A binding surface made of helices and loops poses a mixed chemical problem: it offers charged side chains, scattered hydrophobic ones and exposed backbone, and a binder must suit each without crowding its neighbors. The target here, an anti-sigma factor antagonist from an unclassified Streptomyces (possibly just one domain of it), presented such a surface to a nanobody.

Target sequence: MSSNVAQENVTDGPDGLVAVTTVTGDLDAGTAPAVYRRALQAISRSPLLVLDLAGTTFCDSSGFNALLRLRRRAEESGGHVALAGPPAQVTRLLTLTGGNVIFPVYSDVAEARAGLLSRAGT

Starting nanobody sequence: QVQLVESGGGLVQAGGSLRLSCAASGSISNIIAMGWYRQAPGKQRELVATILRNGKPFYADSVKGRFTISRDNAKNTVYLQMNSLKPEDTAVYYCRHSRLRGSGSVSYWGQGTQVTVSS

In silico complex, binder last:
Amino acid sequence: MSSNVAQENVTDGPDGLVAVTTVTGDLDAGTAPAVYRRALQAISRSPLLVLDLAGTTFCDSSGFNALLRLRRRAEESGGHVALAGPPAQVTRLLTLTGGNVIFPVYSDVAEARAGLLSRAGT
Amino acid sequence: QVQLVESGGGLVQAGGSLRLSCAASGSISNIIAMGWYRQAPGKQRELVATILRNGKPFYADSVKGRFTISRDNAKNTVYLQMNSLKPEDTAVYYCRHSRLRGSGSVSYWGQGTQVTVSS
């Protein structure tokens, strides 16, 4: 006879309510397509996405446009995107472009996860 | 302790419909998501649909437009209306409720209900 007790799970993996996609290196015209595709795959499996930017070395306007497309695509499916740990250059770009108003931005992945989950709870 | 009880699965012809229900027994504080996952033989479990506490639904691309998730908060119950079913929808469907814990979430899973779509 099967157990009726639901199994408690901490969800950091593919079954997670919050998926994490990591960016390393430059986020520009040459790299943005691959980052975008990986993030879309994550959104297909999770309603909430953290884009971890801590390893990003540089982001230009092409990179930022890819983030905007990702946000739009996620919202079309009912999902949400947050940014975690942007380094100084990326933070300046977000401020200059208004991206810091468009995206929820957090200091690290743990805070971004908590922030997205809090938004889902309100 | 919390139990999730699924119902509504079964055998149906392609093009048909089924409605799954999942009720939680007991108290779960800080629920932020209720939803459905499925696992076909030889495949990994995949998200089908989730409804967030704020009422916003999320659907996998493969079911969007055919499936509708809804909930009854008074009964702590989540529903999945599955229309225009295809043989590819054949799987064990699992109910999931998620709640906040620290900086993340924890989930409760049902035992699963079989959905079989014949051609």
């Amino acid at each position: 006879m099967s157990s009726n007790v639901a199994q408690e799970n901490v969800t950091d993996g593919p079954d997670g309510l919050v998926a994490v996609t990591t960016v390393t290196g430059d986020l520009d015209a040459g790299t943005a397509p691959a980052v975008y595709r990986r993030a879309l795959q994550a959104i297909s499996r999770s309603p909430l996405l953290v884009l971890d930017l801590a390893g990003t070395t540089f982001c230009d306007s092409s990179g930022f446009n890819a983030l905007l497309r990702l946000r739009r695509r996620a919202e079309e499916s009912g999902g949400h995107v947050a940014l975690a740990g942007p380094p100084a250059q990326v933070t300046r770009l977000l401020t200059l472009t208004g991206g810091n108003v468009i995206f929820p931005v957090y200091s690290d992945v743990a805070e971004a996860r908590a922030g997205l989950l809090s938004r889902a709870g309100t | 302790q919390v139990q999730l009880v699924e119902s509504g699965g079964g055998l149906v012809q392609a093009g048909g419909s089924l409605r799954l229900s999942c009720a939680a027994s007991g108290s779960i504080s800080n629920i932020i998501a209720m939803g459905w996952y499925r696992q076909a033989p030889g495949k990994q479990r995949e998200l089908v649909a989730t409804i967030l506490r704020n009422g916003k639904p999320f659907y996998a691309d493969s079911v969007k437009g055919r499936f509708t998730i809804s909930r009854d908060n008074a009964k702590n119950t989540v529903y999945l209306q599955m229309n225009s079913l295809k043989p590819e929808d054949t799987a064990v469907y699992y109910c999931r409720h998620s709640r906040l814990r620290g900086s993340g979430s924890v989930s409760y899973w049902g035992q699963g209900t079989q959905v079989t779509v014949s051609s």

All structures and binding outcomes were predicted from models of the complex, and none was measured. Residues are numbered sequentially along each chain, without an antibody numbering scheme. Each round made one replacement in the best design so far and compared the variant with it.

Round 1 made the replacement I32F in the nanobody's CDR1. The starting design could not be placed reliably on the target, so I32 had no known partners. The variant ranked lower and was set aside. Its position was equally uncertain, leaving no contacts to explain the result.

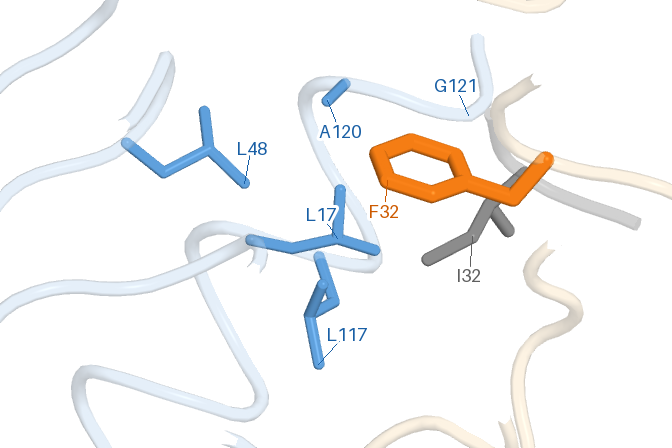
I32F near target L17, L117 and A120, with the old side chain in gray, the new one in orange and target residues in blue. Here and below, any dashes link polar atoms that lie close in one sampled model; the discussion ignores those that don't recur across predictions.

Round 2 tried S103R in CDR3, where the serine likewise had no dependable contacts. This replacement was predicted to be beneficial and was carried forward. The model now settled on a binding position, with R103 forming a salt bridge to target E111 and resting against target A114. Arginine probably suited this helix because its long stem could cover the alanine while its positive tip reached the glutamate.

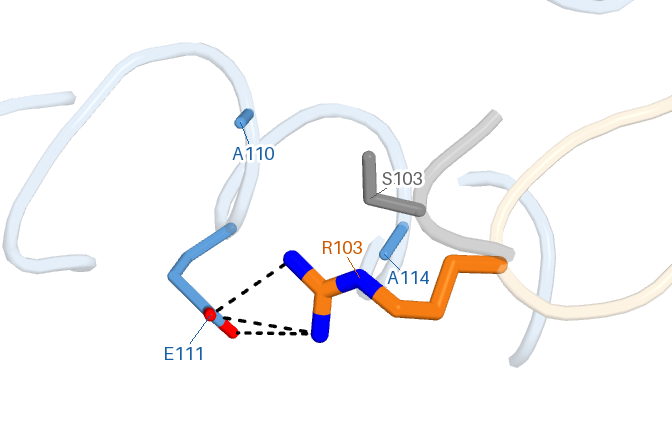
S103R beside target A110, E111 and A114.

Round 3 introduced P57R in CDR2, at a proline that only grazed target S77 and G78. The variant ranked far higher and became the best design so far. The arginine made no more contact than the proline had, but the framework gained a hold: binder Y37 hydrogen-bonded to the backbone of target R45, and binder L47 formed a backbone hydrogen bond with target S44 and packed against target P47. Meanwhile, binder I32 left target L17 and G121, and binder R53 lost its hydrogen bond to the G121 backbone. Removing proline's backbone constraint may have let the nanobody seat differently, though the local contacts did not explain the gain.

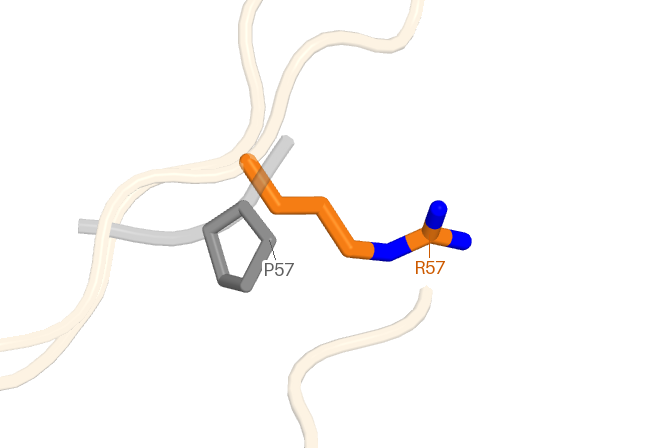
P57R, with no target residue close enough to be drawn.

Round 4 tested N54I in CDR2. The asparagine hydrogen-bonded to the backbone of target R119, shared a backbone-to-backbone bond with target A120, and packed against A120 and T122. The replacement was predicted to be strongly deleterious. Isoleucine preserved the A120 and T122 contacts but lost the bond to R119, and the framework hydrogen bonds gained in round 3 disappeared. A hydrocarbon side chain cannot donate a hydrogen bond, which likely mattered beside this exposed backbone.

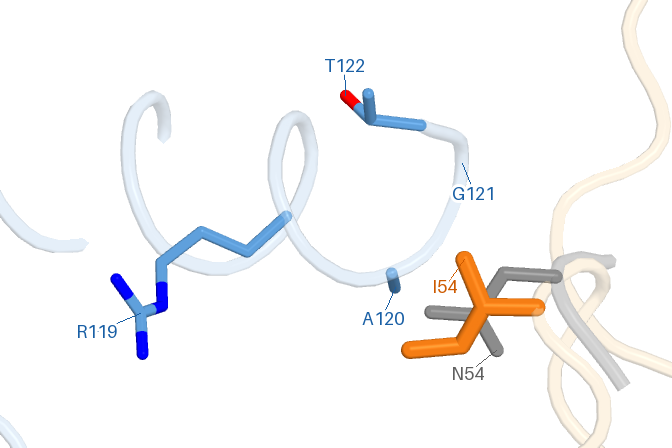
N54I beside target R119, A120, G121 and T122.

Round 5 placed N54R at the same asparagine, still paired with target R119, A120 and T122. This variant ranked far lower. Arginine touched only T122, bonding to its backbone, while binder L47 and T50 lost target P47 and binder L52 lost target A120. Although arginine can donate hydrogen bonds, it was probably too long to make the ones asparagine had made.

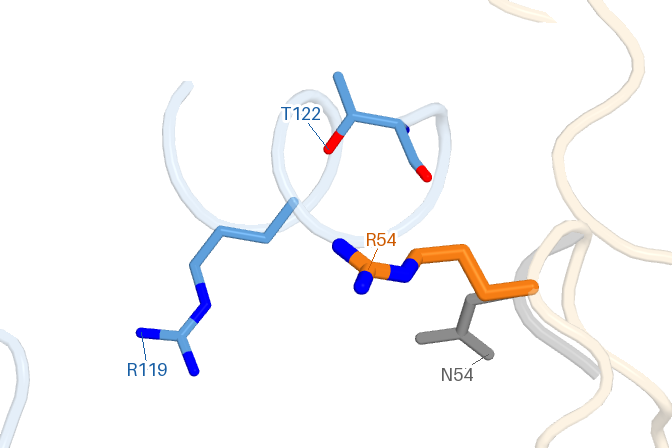
N54R near target R119 and T122, with the old binder laid onto the new pose.

Round 6 made L52R in CDR2, where the leucine packed against target A120. The change was expected to hurt greatly, and the model could no longer position the nanobody with confidence. A plausible reason was the cost of putting a charge into a hydrophobic contact.

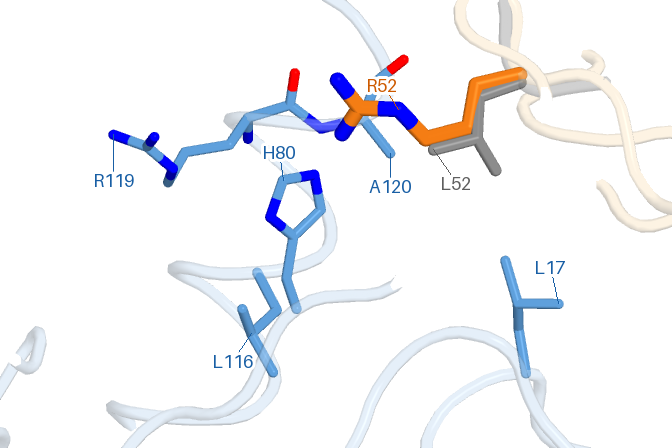
L52R near target L17, H80, R119 and A120, with the variant laid onto the earlier design's pose.

Round 7 returned to I32F, now in a design where the isoleucine rested on target A120. The variant ranked far lower and had no reliable binding position. Both side chains are hydrophobic, so the larger, flatter ring may simply have fitted badly. It had now ranked below isoleucine in two backgrounds.

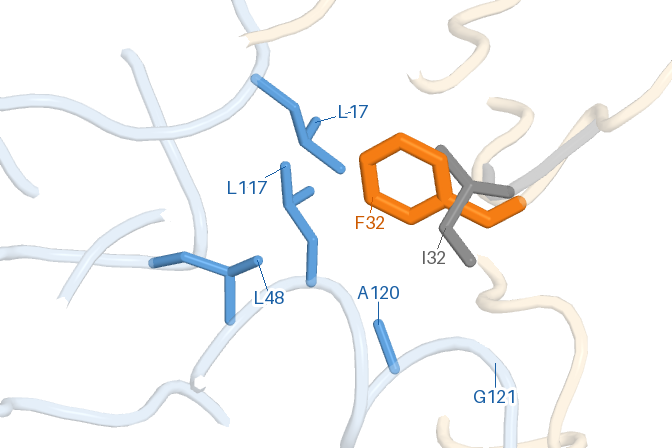
I32F near target L17, L117, A120 and G121, with the variant laid onto the earlier design's pose.

Round 8 tried L52F, again at the leucine touching target A120. The replacement was expected to help and was kept alongside S103R and P57R. Phenylalanine retained A120 and also reached target P47 and L48. Elsewhere, binder Y37 and W109 gained packing against target D15, while binder K56 left target H80. The ring apparently spanned a hydrophobic patch that leucine had only partly covered.

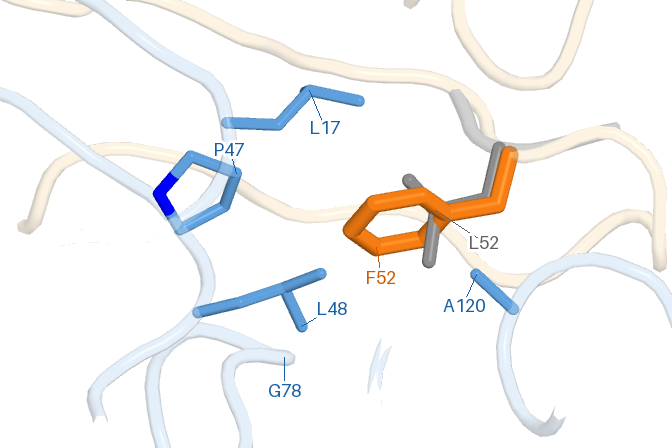
L52F among target L17, P47, L48 and A120.

Round 9 introduced S105G in CDR3. The serine hydrogen-bonded to target D12 and packed against target L117. The prediction was strongly deleterious. Glycine lost the D12 bond and scarcely reached L117, while binder Y37 lost its packing on target D15 and its bond to target R45. The small hydroxyl side chain had probably anchored the loop, and glycine's flexibility may have added to the cost.

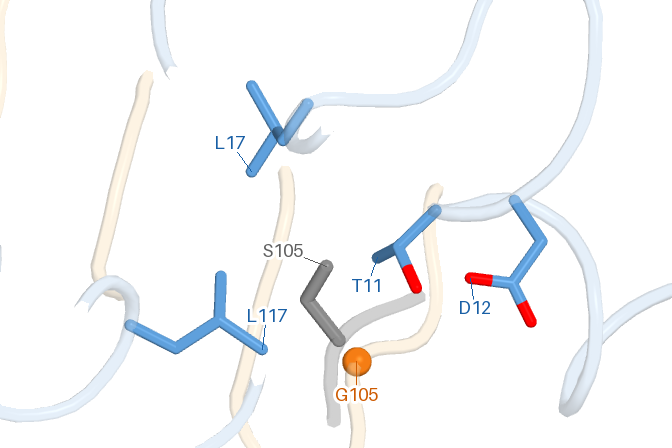
S105G near target D12, L17 and L117.

Round 10 tested N54D. By then, the asparagine hydrogen-bonded to the backbone of both target R119 and A120, and still packed against A120 and T122. The variant ranked far lower. Aspartate made none of those bonds and only brushed T122. It is nearly the same shape as asparagine, but carries a negative charge and lacks the amide NH2. That pointed to hydrogen-bond donation, probably to backbone carbonyls at the end of the target's helix, as the asparagine's role.

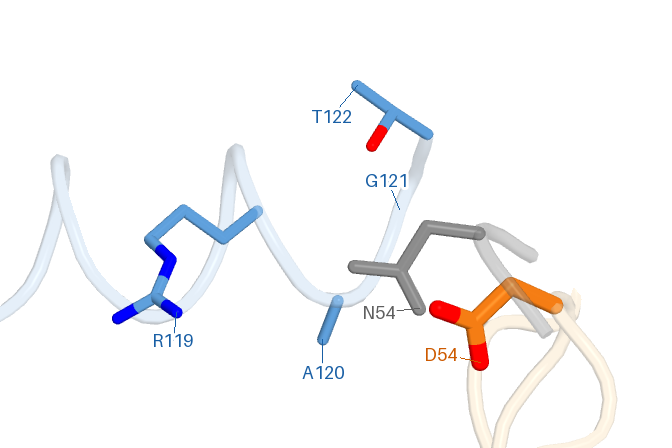
N54D beside target R119, A120, G121 and T122.

Round 11 made R103F, replacing the arginine that paired with target E111 and lay against target A114. This was expected to hurt. Phenylalanine kept the A114 contact but could not form the salt bridge, suggesting that the charge contributed something packing alone did not.

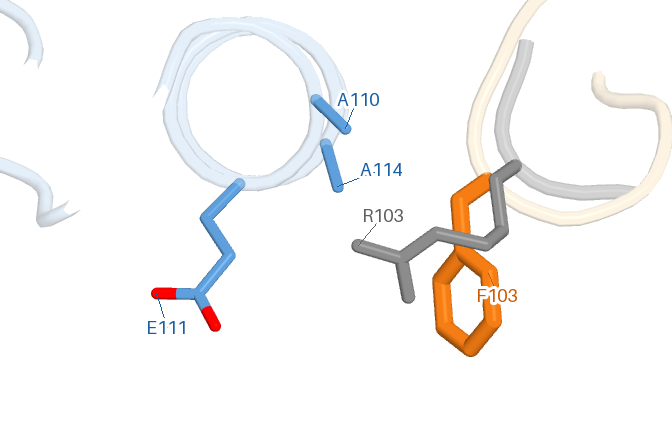
R103F beside target A110, E111 and A114.

Round 12 tried S98L in CDR3, at a serine in only faint contact with target L17. The replacement was predicted to be strongly deleterious. Leucine did pack against L17, but the nanobody shifted on the target: binder A33 lost L17, binder I32 moved from target A120 to G121, and binder Y37 lost its bond to target R45. The added bulk seemed to buy a local contact at the expense of the wider fit.

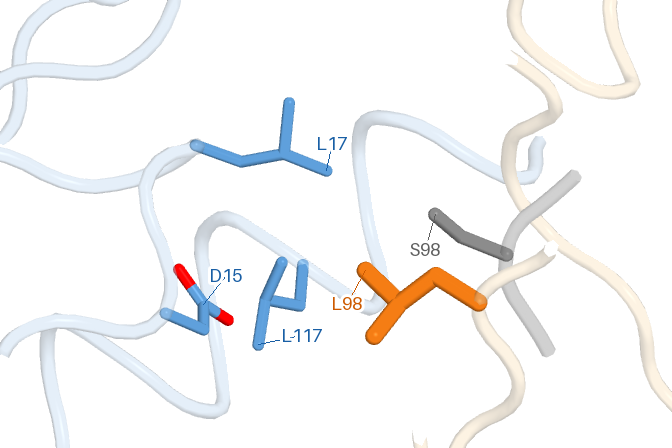
S98L near target D15, L17 and L117.

Round 13 introduced R53E in CDR2, where the arginine packed against target G121. The variant ranked lower. Glutamate kept the same contact, so the contacts did not account for the difference. The reversed charge may have been less welcome near the target's C-terminus.

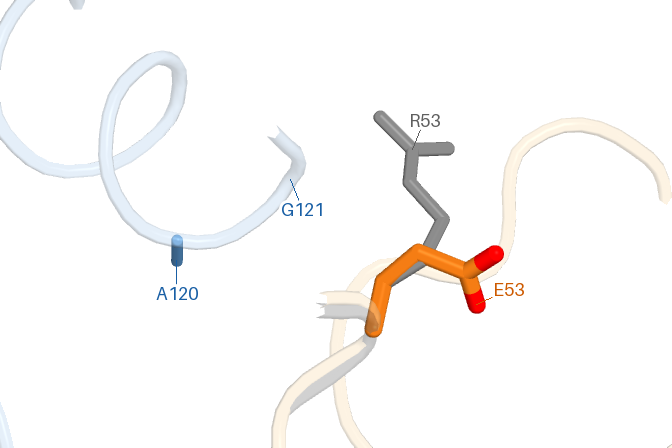
R53E beside target A120 and G121.

Round 14 tested N54Q at the asparagine bonded to the backbone of target R119 and A120. It was predicted to be deleterious, though less severely than the other replacements tried there. Glutamine kept the backbone-to-backbone bond with A120 and the packing on A120 and T122, but lost the side-chain hydrogen bonds. Binder I32 also traded target A120 for L17, L117 and G121. The amide was still present, yet one extra methylene probably carried it out of position.

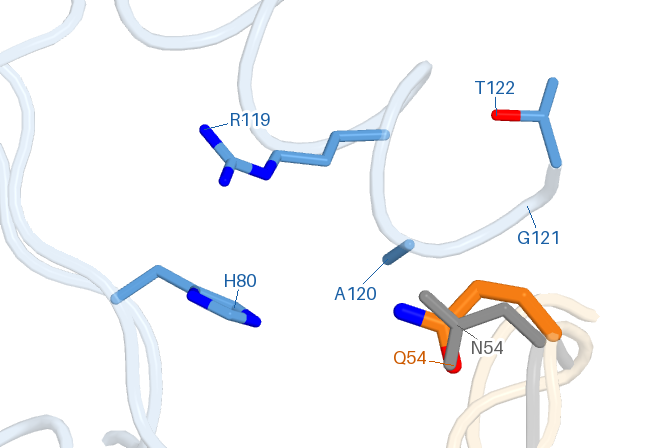
N54Q near target R119, A120, G121 and T122, with the old binder laid onto the new pose.

Round 15 made R53Y, again at the arginine resting on target G121. The change was expected to hurt greatly, and no dependable placement emerged. Without new contacts to inspect, the reason stayed uncertain, but a rigid ring may have been harder to accommodate than flexible arginine or glutamate.

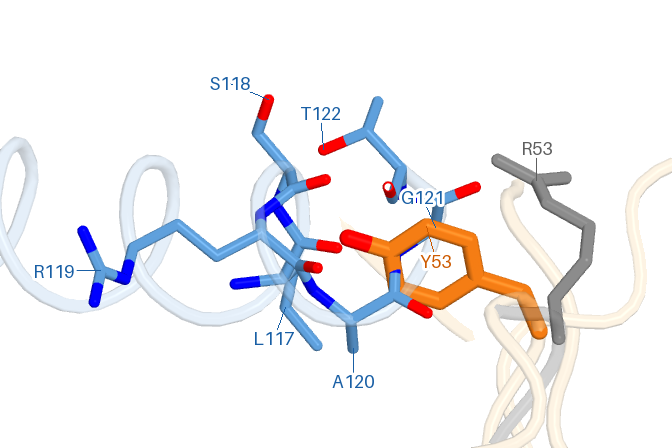
R53Y near target R119, A120, G121 and T122, with the variant laid onto the earlier design's pose.

Round 16 tried F52P, at the phenylalanine spanning target P47, L48 and A120. The variant ranked far lower, and its position on the target became uncertain. Proline offers much less hydrophobic surface and restricts the backbone, so it may have both uncovered the patch and distorted CDR2.

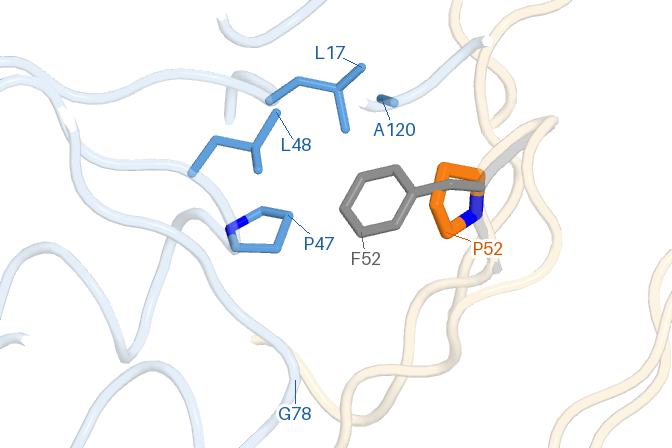
F52P near target P47, L48 and A120, with the variant laid onto the earlier design's pose.

The best design overall was the one from round 8, carrying L52F, P57R and S103R. It ranked far higher than the start, and its interface was modeled with confidence.

Final nanobody sequence: QVQLVESGGGLVQAGGSLRLSCAASGSISNIIAMGWYRQAPGKQRELVATIFRNGKRFYADSVKGRFTISRDNAKNTVYLQMNSLKPEDTAVYYCRHSRLRGRGSVSYWGQGTQVTVSS

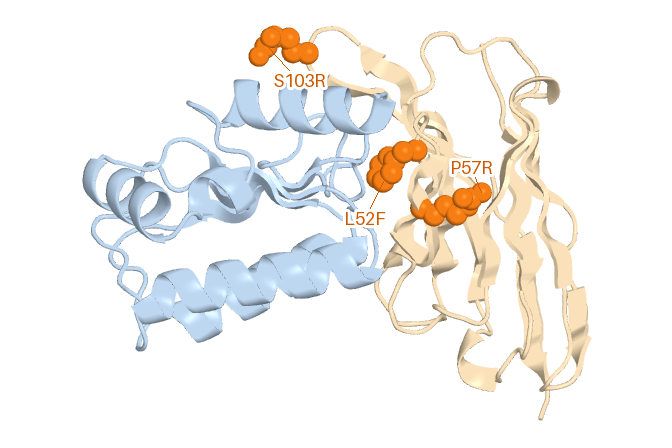
The whole final complex, with the target in pale blue, the binder in pale orange and the side chains that differ from the start as orange spheres.

Taken together, the predictions favored a binder that held the target's C-terminal helix and tail with both CDR2 and CDR3. In CDR2, they favored a large hydrophobic side chain at binder position 52, ideally phenylalanine among those tried, to cover target P47, L48 and A120. Position 54 called for asparagine, whose short, neutral amide could bond to the backbone of target R119 and A120. In CDR3, arginine was preferred at 103 to pair with target E111, and serine at 105 to bond with target D12. Arginine also ranked above the alternatives at 53 and 57, for reasons the contacts left unclear.

The modeled interface extended to binder residues that were never varied, so their preferences remained untested. Binder Y37, R45, R96 and W109 gathered around target D15, binder L47 and F58 lay along the target's P47 region, and binder D61 formed a salt bridge with target R73.

The predictions argued against charge or proline at binder position 52, any of the tested substitutes for N54, aromatic rings at 32, 53 or 103, an acid at 53, added bulk at 98 and glycine at 105. They favored extra hydrophobic surface only where it fitted without displacing the surrounding hydrogen bonds and salt bridges.